# Mutants of a minibinder against coenzyme F420:L-glutamate ligase

Target, bacterial coenzyme F420:L-glutamate ligase: MELEAAVRGRRSIRKFSDRKVPGVLVEEILDAARWAPSWGNTQPWELDVITGAPLEAFRAANERMFAAGLAAAPDVPMPESWPAELKARYGDLGRTMLDLMGIDRADKDARNQLYARMAGLFGAPCLIVVSIPREVSLEYAMLDAGLVVQTICLLAHAKGLGTCIMAAAVRYPDLLRRIALIPENRRIVAAIAAGYPDPEYPLNRFARNRADLREIVRWVD

Starting minibinder, 66 residues: LEEFLEGLNDKEVVELVMILLDIVDKIIEENPDLTLEDKQEVFDVYFDIVGVIFKYYLKGKAKRRQ

The predicted pose of the binder on its target:
Amino acid sequence: MELEAAVRGRRSIRKFSDRKVPGVLVEEILDAARWAPSWGNTQPWELDVITGAPLEAFRAANERMFAAGLAAAPDVPMPESWPAELKARYGDLGRTMLDLMGIDRADKDARNQLYARMAGLFGAPCLIVVSIPREVSLEYAMLDAGLVVQTICLLAHAKGLGTCIMAAAVRYPDLLRRIALIPENRRIVAAIAAGYPDPEYPLNRFARNRADLREIVRWVD
Amino acid sequence: LEEFLEGLNDKEVVELVMILLDIVDKIIEENPDLTLEDKQEVFDVYFDIVGVIFKYYLKGKAKRRQ
Repeated sequence: MELEAAVRGRRSIRKFSDRKVPGVLVEEILDAARWAPSWGNTQPWELDVITGAPLEAFRAANERMFAAGLAAAPDVPMPESWPAELKARYGDLGRTMLDLMGIDRADKDARNQLYARMAGLFGAPCLIVVSIPREVSLEYAMLDAGLVVQTICLLAHAKGLGTCIMAAAVRYPDLLRRIALIPENRRIVAAIAAGYPDPEYPLNRFARNRADLREIVRWVD
Repeated sequence: LEEFLEGLNDKEVVELVMILLDIVDKIIEENPDLTLEDKQEVFDVYFDIVGVIFKYYLKGKAKRRQ
């Protein structure tokens, strides 16, 4: 697949088929993705690939903890608010997703069912967990993590695999640590749901919006 | 206990973890006065048990791959 085609075609997949993901495919994606750059080539990331019985155990417990109303306790605090312009972009996405699903904004039960699917990782058969050492400066290690995460997502897309970077997968990091034997000295910073996309699901197909180039680029000449 | 857990196959370990999770649900359901802190304590016990289960299950699985 051409690079620009991968960049433009990669999207967040919100429903996965039940097709199994070959371990060799994941290994090929990750072997190439380790060429992502980092500050001083420090490569602060470690990757835990969770599939099979451990993943099913995690999914079930994550869903029940979410349904029980337990507070999120992520290792990296989640965003609480945005400035008005950024918040408007967030709101536009939410409206688009509800409209595509035929969900009335007033229908609380239907909205809650959609959000509960996130706790089930959209049915993904593979979860890639990204951690960094607790002792590193968080700001630039998070930049490094973003570089390897996007590299994984692009490579996955180029090989026909869908991905979704999921906050719902890192709400309960102690659950992840216990199931995947992730050491306490690691900060869990991101997780990627991976699988073959369901091509008929509306939230896998909609036109994505991007701010106009002139809104985000200023030439200083 | 180690030998028992190390010997579990994929299906058996999921069944064990699901039974324990169903017990957690029943504790919460039968005790509607539990606070969110109390519910978290119940899940913390679940985490400890699951951690031991997966520690030995994964060790046993690694031995069979060799």

The site is largely helical. Binder helix 2 lies along the target's alanine-rich stretch from Ala53 to Arg64, while helix 3 reaches from target Met65 and Leu70 across to Pro54, Ile179 and Leu181. Binder aspartates form salt bridges with target Arg64 and Arg178.

All structures and binding outcomes here come from computation, not experiment. Each mutant is made from and compared with the baseline, the best design so far.

## 1. Arginine in place of Phe47, threonine in place of Asp48

This mutant is predicted to bind less strongly. Binder Phe47 rests against target Met65, Asp174, Leu175 and Arg178. Arginine keeps the Met65 and Leu175 contacts but brings positive charge near Arg178, just as threonine removes a salt bridge to it. Repulsion is a plausible cause, though the edits are not separated.

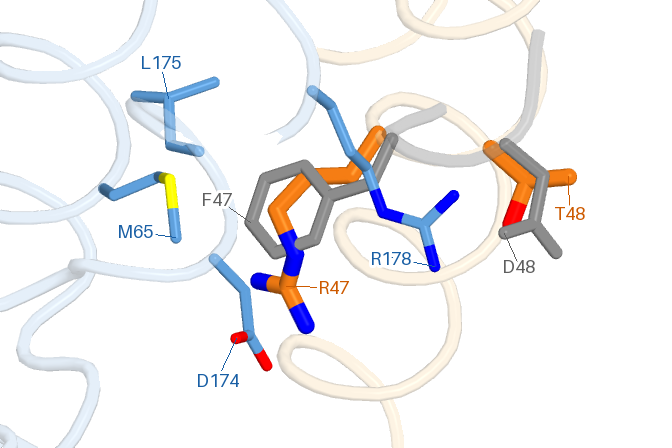
Arg47 and Thr48 with target Met65, Asp174, Leu175 and Arg178, showing old side chains in gray, new ones in orange and target residues in blue. Dashes in these pictures mark polar contacts in a single prediction; the text counts only contacts that most of the models share.

## 2. Glutamate in place of Met18, lysine in place of Glu41

With these edits, predicted binding comes out about equal to the baseline. Position 18 loses its contact with target Ala60, which therefore seems dispensable. Position 41 has no stable partner before or after.

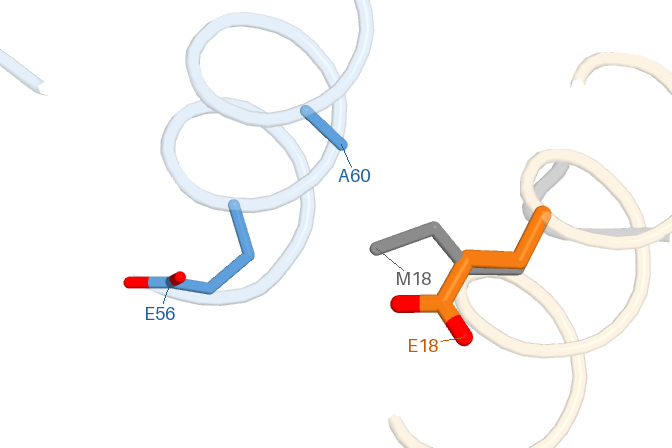
Glutamate in place of Met18, with target Glu56 and Ala60.

## 3. Leucine in place of Phe47, histidine in place of Phe54

The pair yields a binder expected to grip about as firmly as the baseline. Leucine keeps the same target neighbours, though a backbone hydrogen bond to Arg178 disappears. Histidine retains target Pro54 and Ile179 but leaves Ala53 and Ala57. Together, the smaller side chains apparently preserve enough packing.

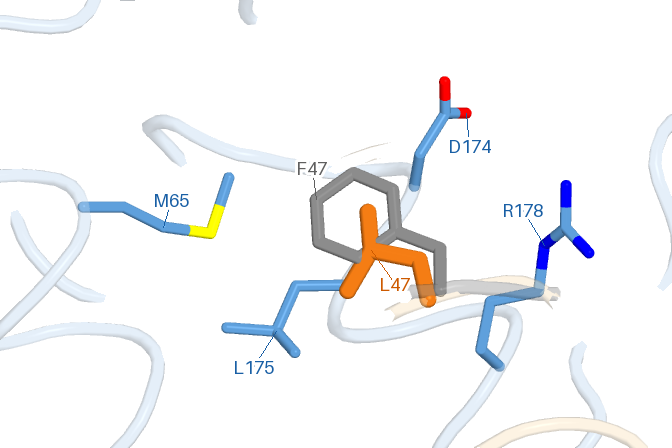
Leucine in place of Phe47, with target Met65, Asp174, Leu175 and Arg178.

## 4. Glutamine in place of Leu36

This edit is predicted to enhance affinity and enters the baseline. Leu36, in helix 3, only grazes target Ala68, Gly69 and Leu70, and glutamine makes no lasting contact. Elsewhere, binder Tyr46 gains target Met65, some packing is lost, and binder Asp44 nears the like-charged target Asp174. These contacts do not clearly explain the gain.

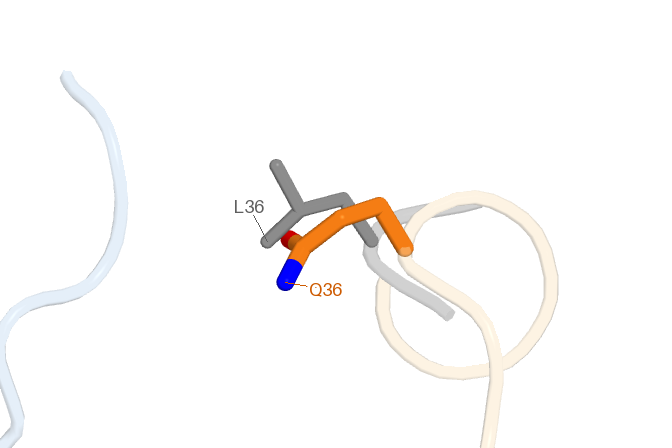
Glutamine in place of Leu36, with the old binder laid onto the new pose and no target residue close enough to draw.

## 5. Lysine in place of Phe54, phenylalanine in place of Leu58

This mutant is expected to bind far less strongly. In the baseline, Phe54 covers target Pro54, Ala57 and Ile179, and Leu58 meets target Leu181. The mutant cannot be placed reliably, so its contacts are unknown. Charge on this nonpolar patch may be costly, but either edit could be responsible.

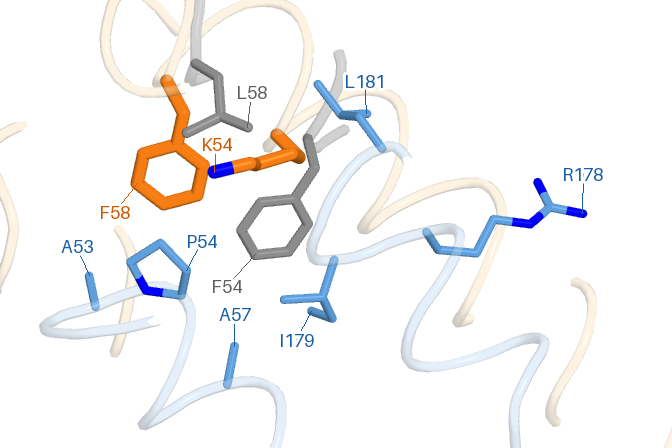
Lys54 and Phe58, with target Pro54, Ala57, Ile179 and Leu181.

## 6. Isoleucine in place of Leu21, tyrosine in place of Phe54

With these edits, computed binding comes out far weaker than for the baseline. Leu21 ordinarily lies against target Ala61 and Arg64, but the mutant's position on the target is uncertain. Isoleucine's branching near the backbone or tyrosine's added hydroxyl could disturb the fit.

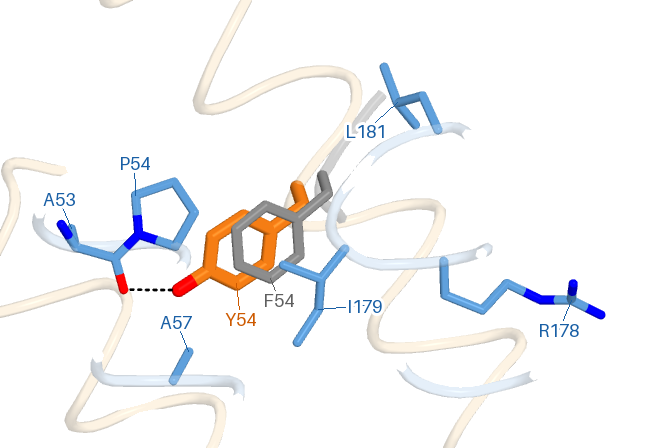
Tyrosine in place of Phe54, with target Pro54, Ala57 and Ile179.

## 7. Asparagine in place of Met18, leucine in place of Phe47

The pair yields a binder predicted to grip more firmly, and both edits join Gln36 in the baseline. Asparagine largely withdraws from target Ala60, Ala61 and Arg64. Leucine keeps target Asp174 and Leu175 and trades Met65 for Arg178, adding a backbone hydrogen bond there.

Binder Leu21 gains a backbone hydrogen bond to target Arg64, and Gln36 now bonds to the backbone of target Gly69 and Ala71. Smaller side chains may let the helices settle differently, but neither edit can be credited alone.

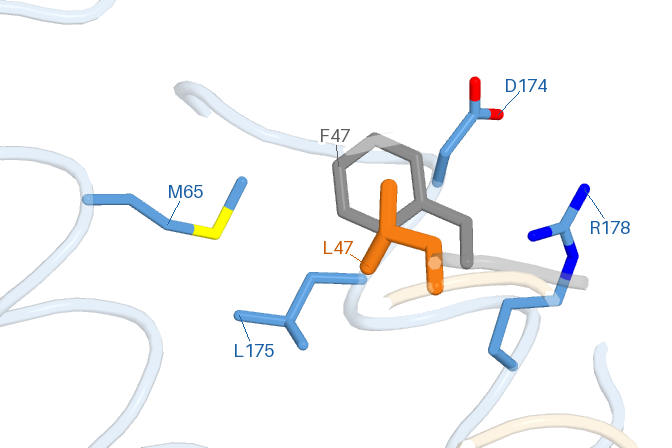
Leucine in place of Phe47, with target Met65, Asp174, Leu175 and Arg178.

## 8. Arginine in place of Tyr57

This edit is predicted to lower affinity. Tyrosine only brushes target Ala53 and Pro54, whereas arginine sits against Pro54. The closer contact does not account for the loss.

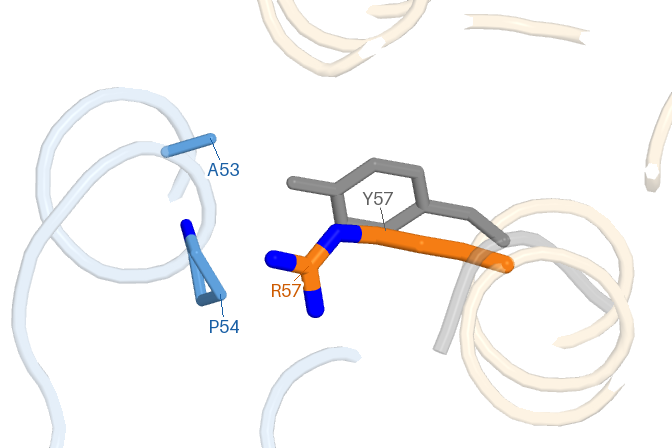
Arginine in place of Tyr57, with target Ala53 and Pro54.

## 9. Tryptophan in place of Phe54

This mutant is predicted to bind far less strongly. Tryptophan keeps target Pro54, Ala57 and Ile179, adds Ala53 and hydrogen-bonds to the Ile179 backbone, while binder Leu21 loses its bond to target Arg64. The larger ring may fit the patch poorly despite touching more of it.

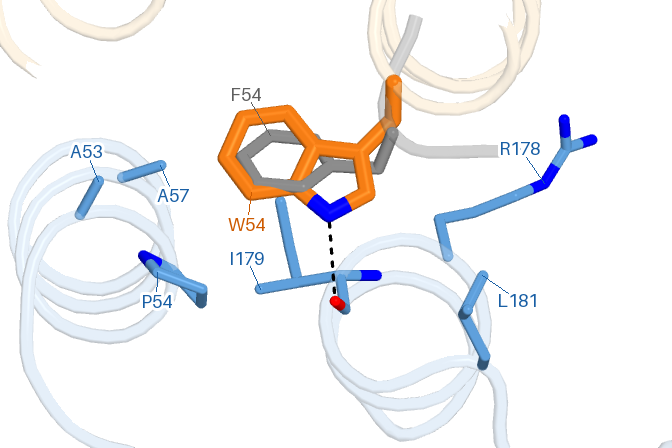
Tryptophan in place of Phe54, with target Ala53, Pro54, Ala57 and Ile179.

## 10. Methionine in place of Glu6

With methionine, modelled binding comes out about equal to the baseline. Neither side chain at this helix 1 position engages the target, which likely explains the indifference.

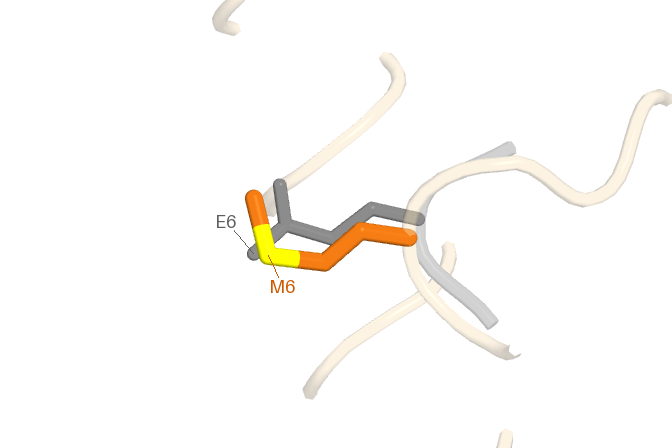
Methionine in place of Glu6, with no target residue close enough to draw.

## 11. Phenylalanine in place of Leu34, leucine in place of Gln36

These edits yield a binder expected to hold about as firmly as the baseline. Loop position 34 stays out of the interface. Leucine gives up the hydrogen bonds to target Gly69 and Ala71 but leans on Leu70, so nonpolar contact may compensate.

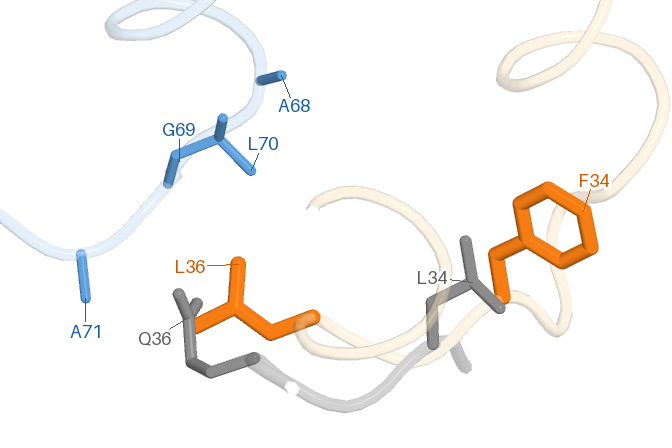
Leu36 and Phe34, with target Ala68, Gly69, Leu70 and Ala71.

## 12. Glutamate in place of Asp22, tyrosine in place of Leu47

This pair is predicted to lower affinity sharply. The longer glutamate loses the salt bridge to target Arg64. Tyrosine adds target Met65, but the backbone hydrogen bonds to both target arginines disappear. Poorer charge pairing, added bulk or both may be at fault.

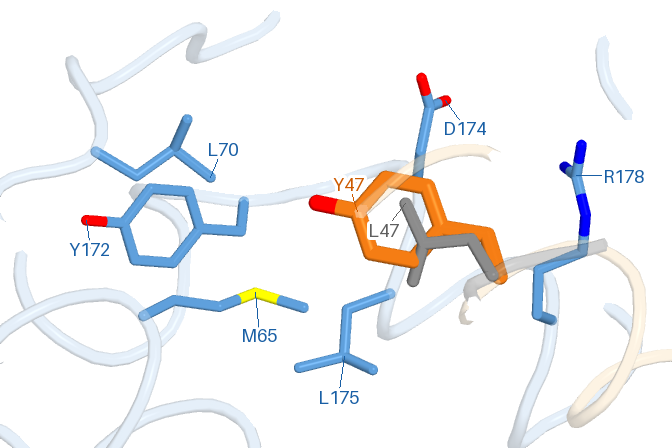
Tyrosine in place of Leu47, with target Met65, Asp174, Leu175 and Arg178.

## 13. Leucine in place of Gln36, isoleucine in place of Val52

This mutant is expected to bind about as strongly as the baseline. Leucine again exchanges hydrogen bonds for contact with target Leu70, and position 52 has no steady partner either way. Glutamine's earlier advantage may depend on the surrounding design.

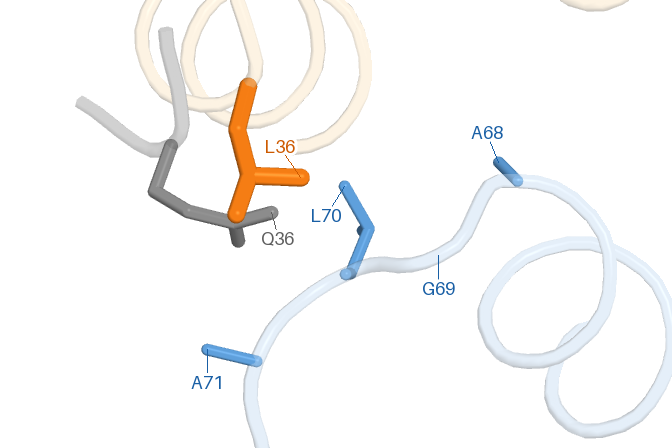
Leucine in place of Gln36, with target Ala68, Gly69, Leu70 and Ala71.

## 14. Aspartate in place of Phe54

With aspartate, predicted binding comes out far weaker than for the baseline. The short side chain keeps target Ile179 but loses Pro54 and Ala57. It likely leaves nonpolar surface uncovered while setting an unpaired charge beside it.

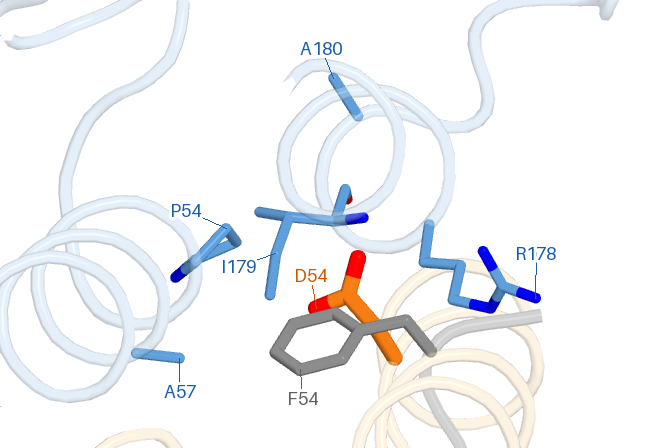
Aspartate in place of Phe54, with target Pro54, Ala57 and Ile179.

## 15. Methionine in place of both Leu47 and Lys55

The pair yields a binder modelled to grip about as firmly as the baseline. Met47 keeps leucine's neighbours and adds target Met65, while position 55 still only skims target Leu181. The backbone hydrogen bonds to both target arginines vanish, suggesting that they are not essential.

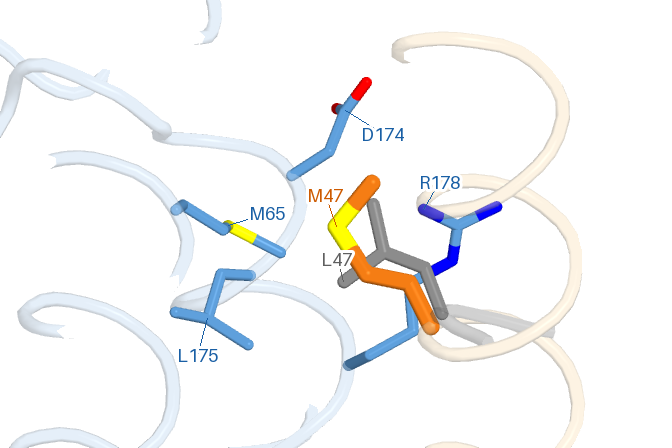
Methionine in place of Leu47, with target Met65, Asp174, Leu175 and Arg178.

## 16. Tryptophan in place of Asn18

This edit is computed to lower affinity. Tryptophan presses against target Ala60 and Arg64, which asparagine hardly reaches, and binder Gln36 loses its packing against target Ala71. The bulky ring may shift how the binder sits.

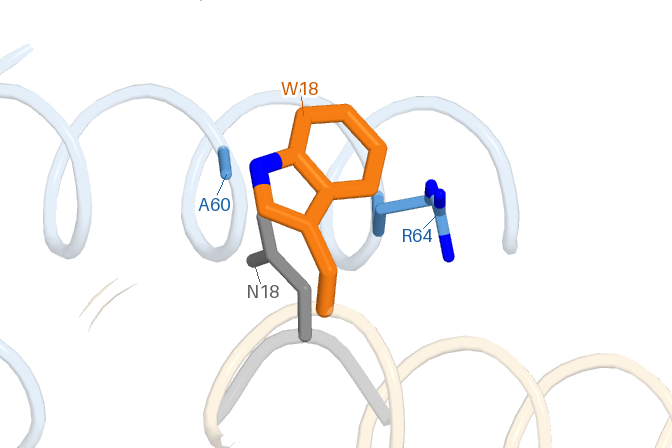
Tryptophan in place of Asn18, with target Ala60 and Arg64.

## 17. Glycine in place of Phe54, tyrosine in place of Leu58

This mutant is predicted to bind less strongly. Glycine abandons target Pro54, Ala57 and Ile179, and tends to destabilize helices. Tyrosine keeps target Leu181, reaches Pro54 and hydrogen-bonds to the Ile179 backbone, perhaps replacing part of what the missing ring supplies.

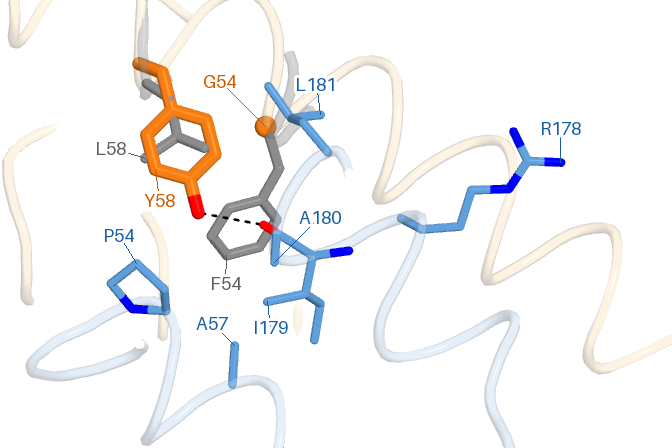
Tyr58 and Gly54, with target Pro54, Ala57, Ile179 and Leu181.

## The final design and what the target wants

The best design is mutant 7, which carries Asn18, Gln36 and Leu47 and is predicted to bind far more strongly than the start.

Final sequence: LEEFLEGLNDKEVVELVNILLDIVDKIIEENPDLTQEDKQEVFDVYLDIVGVIFKYYLKGKAKRRQ

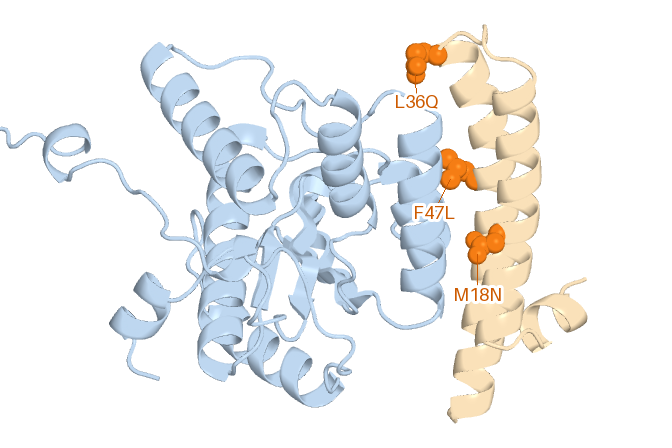
The final complex, with the target in pale blue, the binder in pale orange and side chains that differ from the start as orange spheres.

The predictions favor phenylalanine at binder position 54, over target Pro54, Ala57 and Ile179. Histidine is tolerated alongside Leu47, but tryptophan and aspartate fare badly, and mutants containing lysine, tyrosine or glycine there also lose ground. At position 47, facing target Leu175 and Arg178, they favor a medium-sized nonpolar residue, leucine or methionine. Arginine and tyrosine appear there only in losing pairs.

The favored design keeps acidic partners for the target's arginines: Asp22 and Asp25 for Arg64, and Asp48 for Arg178. Binder Val14, Leu21, Phe43, Val50 and Leu58 supply further nonpolar contact, though none is tested alone. Position 36 accepts glutamine or leucine beside the target loop in the final setting, while tryptophan at 18 and arginine at 57 are best avoided. Overall, the predictions favor side chains of fitting size and polarity over those that simply add contacts.